# Mutations in a minibinder against a Clp R domain-containing protein

The target was a Clp R domain-containing protein from the PVC group.

Target sequence: MLGRFTERARKVIALTNEEVYRFNHSYIGTEHILLGLVKEGGGVAVKVLRNLRIDPEKVGTETEKLCQKEPEALPRTKRPYTPRAKKVIEFAVASARGLGHKYVGTEHLLLGLVQVDEGVAARVLARLGVTLDEVRKETLSLLGMDREGPEA

Starting minibinder: MTLMEVLDEQLAREPDLSDEVKALIRAYFEANAETYDAEEFRADLEEFDAEAPKDPDLRQIMFVLFVQEHTDDYEFHQALLNALSASSSAARSR

Structure prediction before any mutation:
Amino acid sequence: MLGRFTERARKVIALTNEEVYRFNHSYIGTEHILLGLVKEGGGVAVKVLRNLRIDPEKVGTETEKLCQKEPEALPRTKRPYTPRAKKVIEFAVASARGLGHKYVGTEHLLLGLVQVDEGVAARVLARLGVTLDEVRKETLSLLGMDREGPEA
Amino acid sequence: MTLMEVLDEQLAREPDLSDEVKALIRAYFEANAETYDAEEFRADLEEFDAEAPKDPDLRQIMFVLFVQEHTDDYEFHQALLNALSASSSAARSR
């Protein structure tokens, strides 16, 4: 019920899988989620990045520098999410719930990505100066929510 | 146990999945059962259960992602995500 993915967030997941195929990887890592997020391009997450003056295309190119295409195409096999990639999804859902949202959007996937502090996506985001506090504040600003509500 | 017996045992442990989602999953694995090793699939499900979150909403999402990990069918994947959304009262959108 509260875990509903938006249409754009579902597109991110689909693009994540396309990136896994593009690199011929046998796993789904944080790098693939980050690539799917920036390639989707139209959601709140990308708007947050742009408002923080982080170019989504640069996020993409920096992420690709850390990805190496594997040399052989695998037949139909399982492609597990890495433990870090599972954490991204868990933090995304937790972030949506903590904000009182009944959906999981691209902004929550971005919040999940910045909360996982190890792995390929974390290295890229840290290199580009993307912080959890900035992403959270900008997300609330874009959605019309008060970041520090005056009422207590 | 057969693949479908393994799957049905698991789906009985997923009471928060809608009948629509379960039916989609059953139909896919029934049509593709010969491509799976039932003992290997059971081991993967046991690993999922050992690591699964306790939150029912998060568990539903993680199980659908587990199914996506083990399948290779874009239209089936989209159908699962749509069916999961339809079971939510927050699914209405403009």

All structures and outcomes described here were computed, and none was measured experimentally.

## D55N/D57E/Y74M

D55N/D57E/Y74M left predicted binding about level with the starting design, which remained the incumbent, or best design so far. In the binder's loop, neutral Asn55 gave up a salt bridge to target Arg97, while Glu57 in helix 4 kept its own. Met74 in helix 5 packed against target Asn17, Glu18 and Tyr21, where tyrosine had only grazed Ala14. Gains and losses may have cancelled.

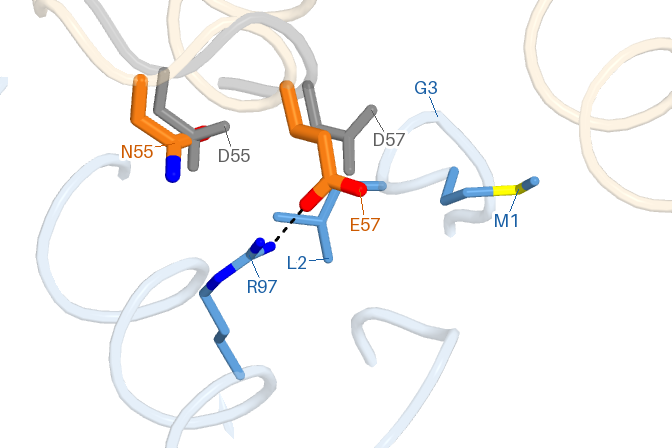
D57E and D55N near target Met1, Leu2, Gly3 and Arg97, with old side chains gray, new ones orange and target residues blue. Each close-up shows one of several predicted models, with close polar atoms joined by dashes; the description keeps to bonds found in a majority of the models.

## D72P/N82D

D72P/N82D was predicted to bind better and became the incumbent. The contacts did not explain this: the binder's loop residue 72 lost a hydrogen bond to target Tyr21 and packing on Arg76, and residue 82 lost its hydrogen bond to target Arg10. Proline may have stiffened the loop before helix 5, or aspartate may have suited the nearby positive charge.

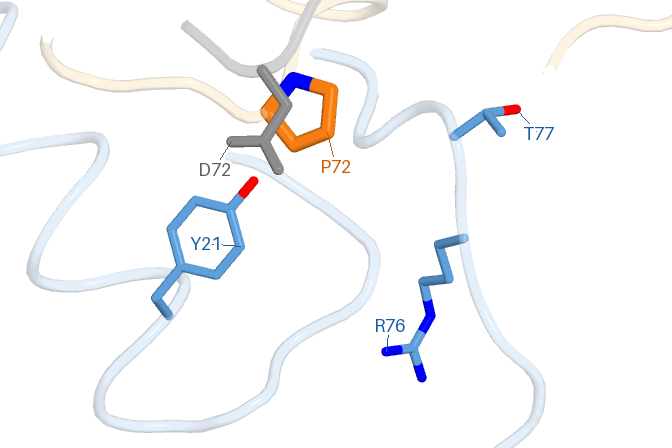
D72P beside target Tyr21, Arg76 and Thr77.

## D55E/Q68N

D55E/Q68N was predicted to weaken binding and was discarded. The binder's Asp55 had paired with target Arg97, while Gln68 in helix 4 had only brushed target Ile13 and Tyr81. Both mutations changed side-chain length while preserving chemistry, but the variant could not be placed reliably, leaving the cause unknown.

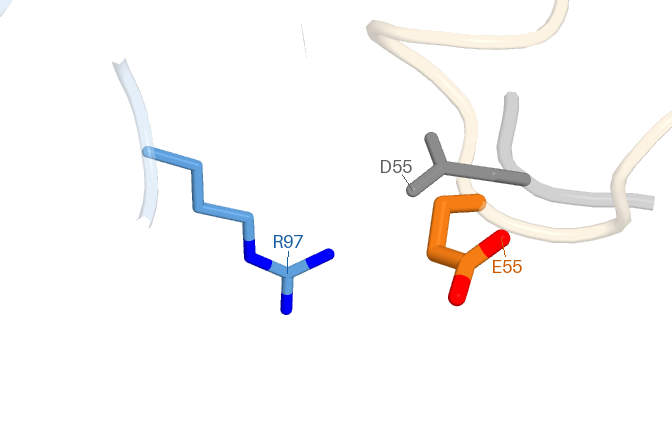
D55E with target Arg97.

## E40Q/S85L

E40Q/S85L brought a predicted loss, again without a dependable pose, and the incumbent stayed. The binder's Glu40 in helix 3 had made no lasting contact, and Ser85 in helix 5 lay just within reach of target Arg10. Leucine may have fitted this polar spot poorly, though the removed charge could also have mattered.

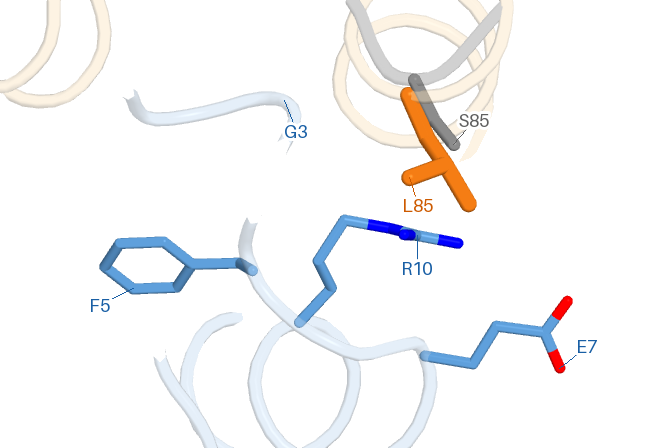
S85L near target Gly3, Phe5, Glu7 and Arg10.

## Y36Q/L81Y/R94H

Y36Q/L81Y/R94H was predicted to bind more weakly and was set aside. In helix 5, the binder's new Tyr81 reached target Leu2 and Ala14 as well as Arg10. Loop residue 36 stayed clear of the target, and residue 94 lost a faint contact with target Arg4. The pose shifted, suggesting that the larger ring gained its contacts by displacing the binder.

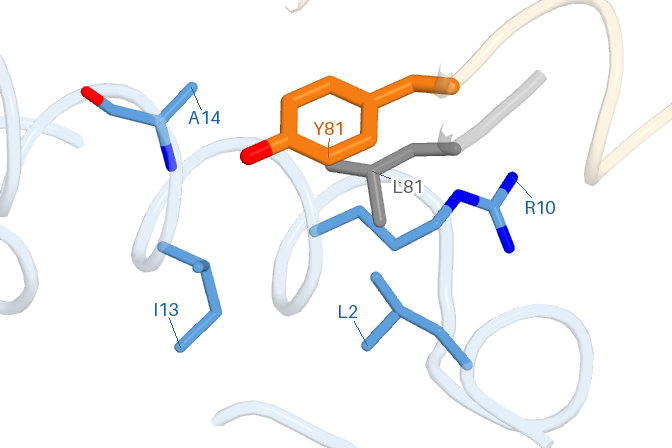
L81Y among target Leu2, Arg10, Ile13 and Ala14.

## H70Y/S85N

H70Y/S85N was predicted to strengthen binding, and both mutations were carried forward. The binder's Asn85 packed on target Arg4 and hydrogen-bonded to the Phe5 backbone, a natural role for an amide beside an exposed loop. Tyr70 in helix 4 lay against target Lys78, as histidine had, and the neighbouring Glu69 gained a salt bridge to that lysine. Either site could have supplied the benefit.

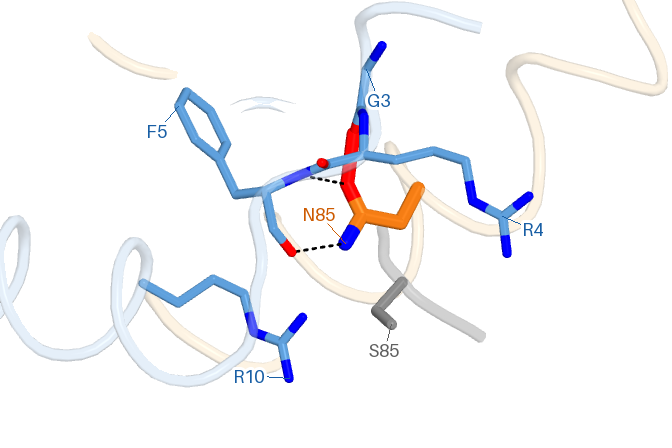
S85N beside target Gly3, Arg4, Phe5 and Arg10.

## P72S/N85S/S88A

For P72S/N85S/S88A the predicted loss was large, and the incumbent stood. The binder's Ser85 still bonded to the target's Phe5 backbone and added a hydrogen bond to Arg10, while Ala88 in helix 5 packed on target Arg4. However, Ser72 lost most of proline's packing on target Tyr21, and binder Glu69 lost its salt bridge to target Lys78. A looser loop may have unsettled that region.

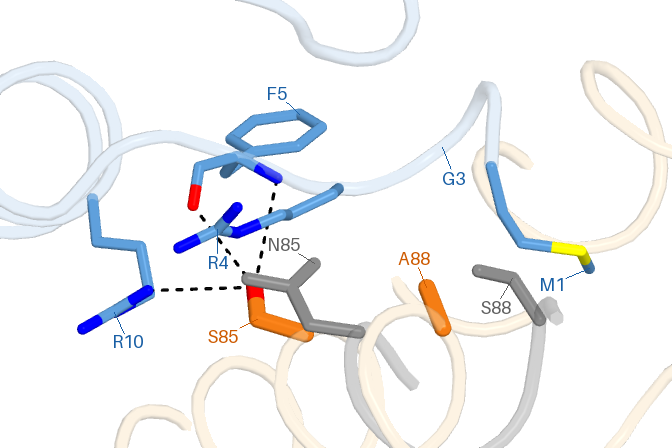
N85S and S88A near target Met1, Gly3, Arg4, Phe5 and Arg10.

## P72S/N85Q/S88E

P72S/N85Q/S88E was also predicted to bind far worse and was dropped. It removed the same proline, lengthened the binder's amide at 85 and put a charge at 88, near target Met1 and Gly3. No trustworthy pose emerged. The shared P72S was a plausible cause of both losses, but both variants also replaced Asn85.

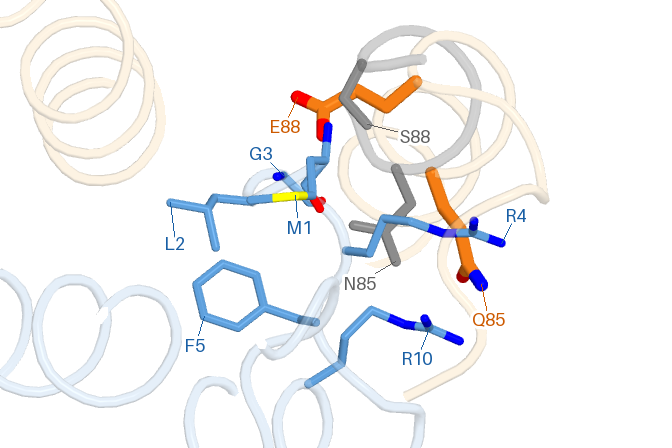
N85Q and S88E, overlaid on the earlier design's pose, near target Met1 to Phe5 and Arg10.

## L65M/F66Y

L65M/F66Y, both in helix 4, was predicted to weaken binding sharply and was not kept. The binder's Met65 retained packing on target Tyr81 and Ile89 but lost Ile13, and Tyr66 scarcely reached target Lys78, where phenylalanine had packed. The salt bridge from binder Glu51 to target Lys86 also disappeared. Branched leucine may have filled the hydrophobic patch better than flexible methionine.

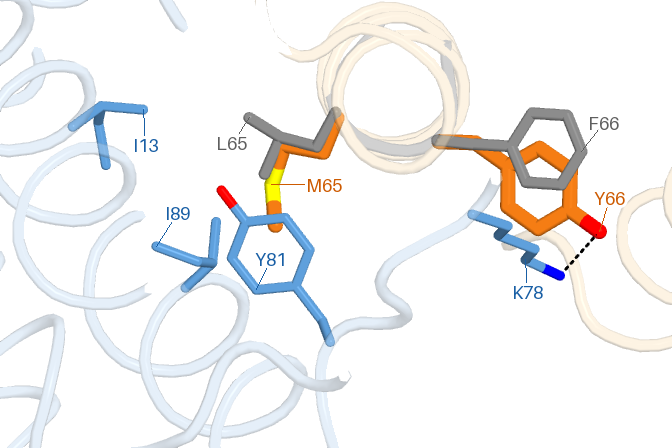
L65M and F66Y with target Ile13, Lys78, Tyr81 and Ile89.

## D44S/L84F

D44S/L84F produced a large predicted loss and was rejected. The binder's Asp44 in helix 3 had formed a salt bridge with target Lys78, which neutral serine cannot do. Phe84 added bulk in helix 5, where leucine had skimmed target Gly3. With the pose uncertain, the two effects could not be separated.

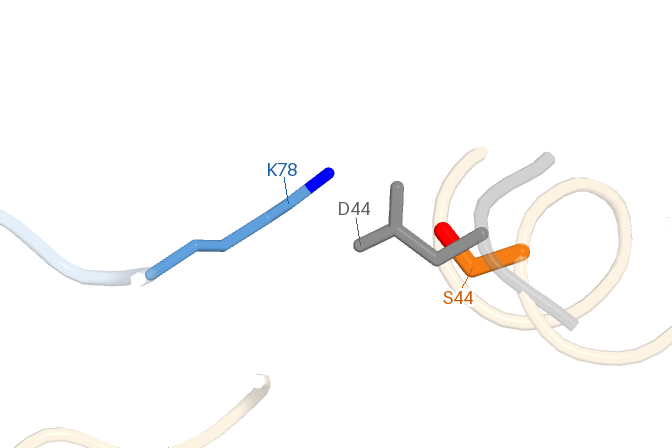
D44S with target Lys78.

## D57E

D57E alone was predicted to bind more tightly and replaced the incumbent. The binder's Glu57 kept the salt bridge to target Arg97 and the packing on Leu2, and also reached Met1. Its extra methylene probably helped it span both sites. In the first variant, accompanying mutations or the different background may have masked this benefit.

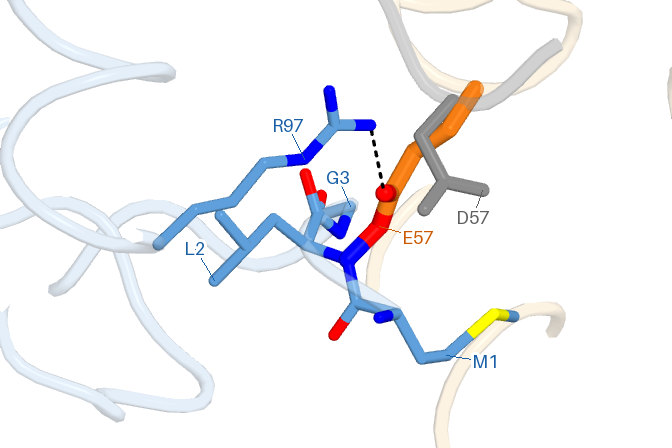
D57E near target Met1, Leu2, Gly3 and Arg97.

## Q78L/S88A/S89E

Q78L/S88A/S89E, all in helix 5, gave a predicted gain and was adopted. The binder's Leu78 exchanged a hydrogen bond to the target's Arg10 backbone for packing on Arg10, Lys11 and Ala14; the long aliphatic stems of arginine and lysine can support a hydrophobic partner. Glu89 formed a salt bridge with target Arg4, where serine had made no steady contact. Ala88 kept target Gly3 but lost Met1. Its presence here suggested that it had not driven the earlier P72S/N85S/S88A loss.

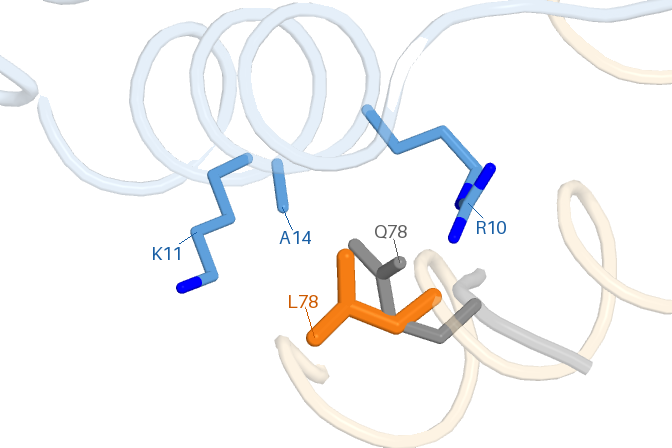
Q78L against target Arg10, Lys11 and Ala14.

## E57V/L81S

E57V/L81S made no clear difference to predicted binding, so the incumbent was retained. The binder's Val57 lost the salt bridge to target Arg97 and the hydrogen bond to the Leu2 backbone. Ser81 kept target Arg10 but no longer packed on Phe5 or Ile13. The contacts offered no explanation for this tolerance.

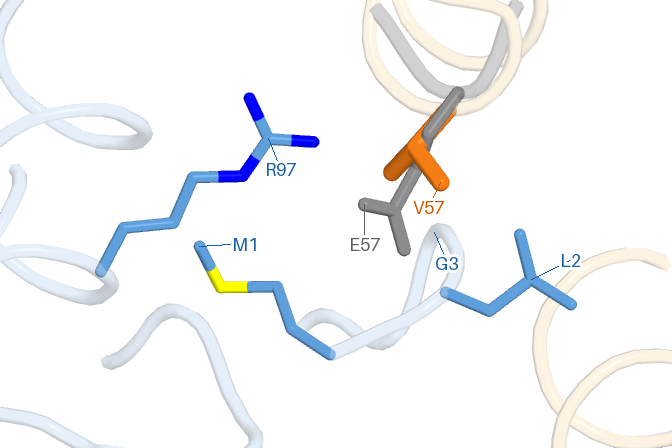
E57V near target Met1, Leu2, Gly3 and Arg97.

## D44S/F66Q/E69R

D44S/F66Q/E69R was predicted to bind much more weakly and was discarded. The binder's Arg69 in helix 4 still lay along target Arg79, Pro80 and Tyr81, and reached Ile28. Yet both salt bridges to target Lys78 were gone, as was the packing on it from binder Tyr70, and Gln66 made no stable contact. Removing two acids and adding a base probably suited this positively charged loop badly.

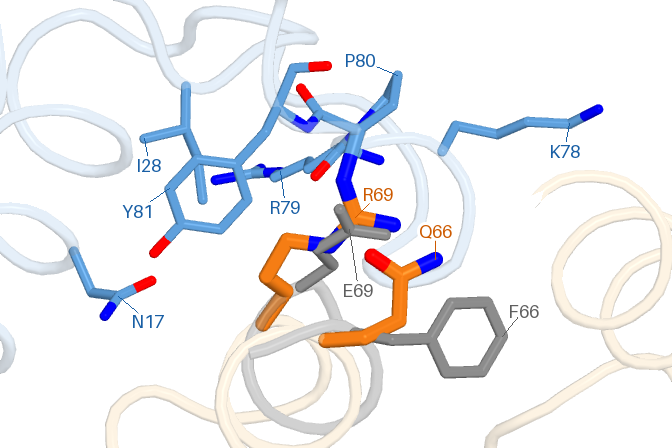
E69R and F66Q with target Asn17, Ile28 and Lys78 to Tyr81.

## Y70L/H77Y

With Y70L/H77Y, predicted binding fell steeply, and the incumbent remained. The binder's Leu70 still packed on target Lys78, but the Glu69 salt bridge and Asp44 packing there were lost. In helix 5, the bulkier Tyr77 contacted target Ile13 instead of histidine's partners, Ala14 and Asn17. Either mutation might have disturbed the fit.

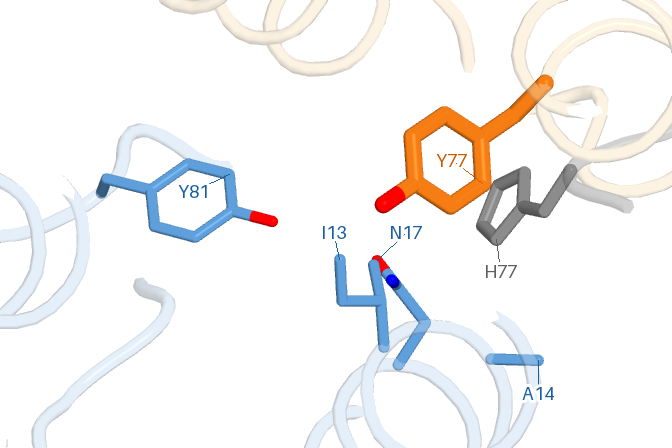
H77Y near target Ile13, Ala14, Asn17 and Tyr81.

## A23Q/Q68G

A23Q/Q68G was predicted to bind better and became the incumbent. Binder residue 23 in helix 2 made no steady target contact before or after. Gly68 removed a side chain that had only grazed target Ile13 and Asn17, and binder Leu65 gained packing on Ile13. The vacated space may have let helix 4 settle closer, although glycine usually destabilizes helices and was not tested alone.

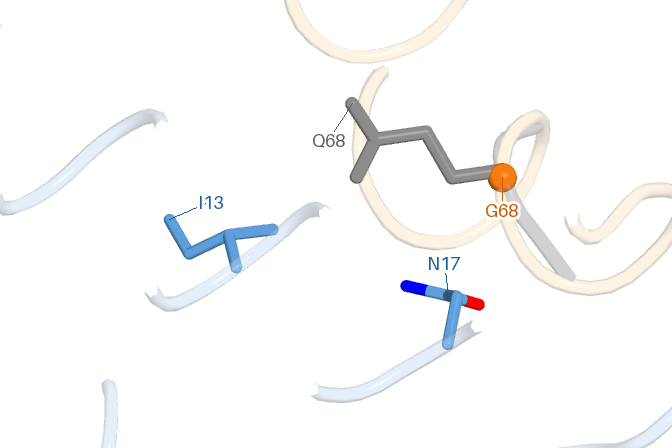
Q68G beside target Ile13 and Asn17.

## Y70M/L81I

Y70M/L81I was predicted to weaken binding greatly and was not adopted. The binder's Ile81 kept leucine's contacts with target Phe5, Arg10 and Ile13. Met70, however, made only marginal contact with target Lys78, which also lost its packing with binder Phe66 and its salt bridge with Glu69. Together with Y70L/H77Y, this suggested that the aromatic ring helped hold the lysine among its partners.

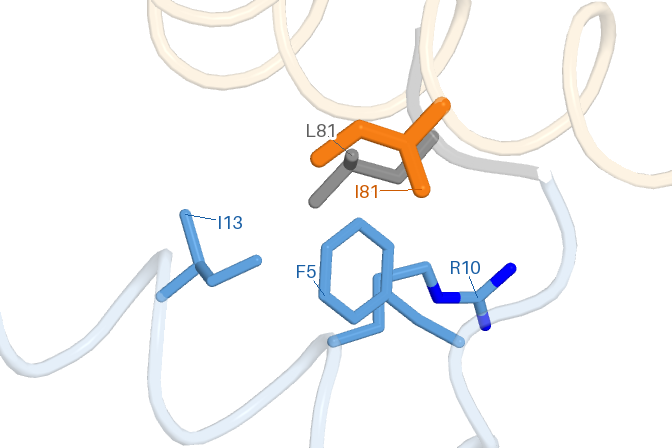
L81I against target Phe5, Arg10 and Ile13.

## The final design

The best design combined A23Q, D57E, Q68G, H70Y, D72P, Q78L, N82D, S85N, S88A and S89E. It was predicted to bind far better than the starting design, with a confidently modelled interface.

Final sequence: MTLMEVLDEQLAREPDLSDEVKQLIRAYFEANAETYDAEEFRADLEEFDAEAPKDPELRQIMFVLFVGEYTPDYEFHLALLDALNASAEAARSR

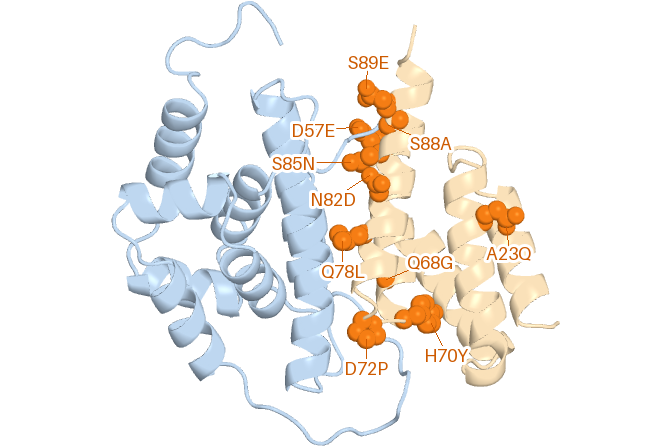
The final complex, with the target pale blue, the binder pale orange and side chains that differ from the start as orange spheres.

## What the predictions favored

The predictions most consistently favored enclosing target Lys78 with acids and aromatic rings: binder Asp44, Glu69, Phe66 and Tyr70. Glu69 also hydrogen-bonded to the target backbone at Arg79 and Tyr81. Every variant seen to lose its salt bridge was predicted to bind far worse, although each carried several mutations.

Hydrophobic binder residues covered the adjoining surface, with Leu65 on target Ile13, Tyr81 and Ile89, supported by Leu58, Ile61 and Met62. Binder Leu78 rested on target Arg10, Lys11 and Ala14, and Pro72 on Tyr21. Around the edge, the favored design set binder acids against target bases: Glu51 with Lys86, Asp55 and Glu57 with Arg97, Asp82 with Arg10, and Glu89 with Arg4. Binder Asn85 supplied a polar partner for the target's Phe5 backbone.

The predictions argued against removing acids or rings around target Lys78, and against replacing binder Leu65, Pro72 or Asn85. Added bulk at binder positions 77, 81 and 84 also accompanied predicted losses, whereas smaller side chains at 57 and 81 were tolerated together. Because only D57E was tested alone, most of these preferences remained inferences from combined mutations.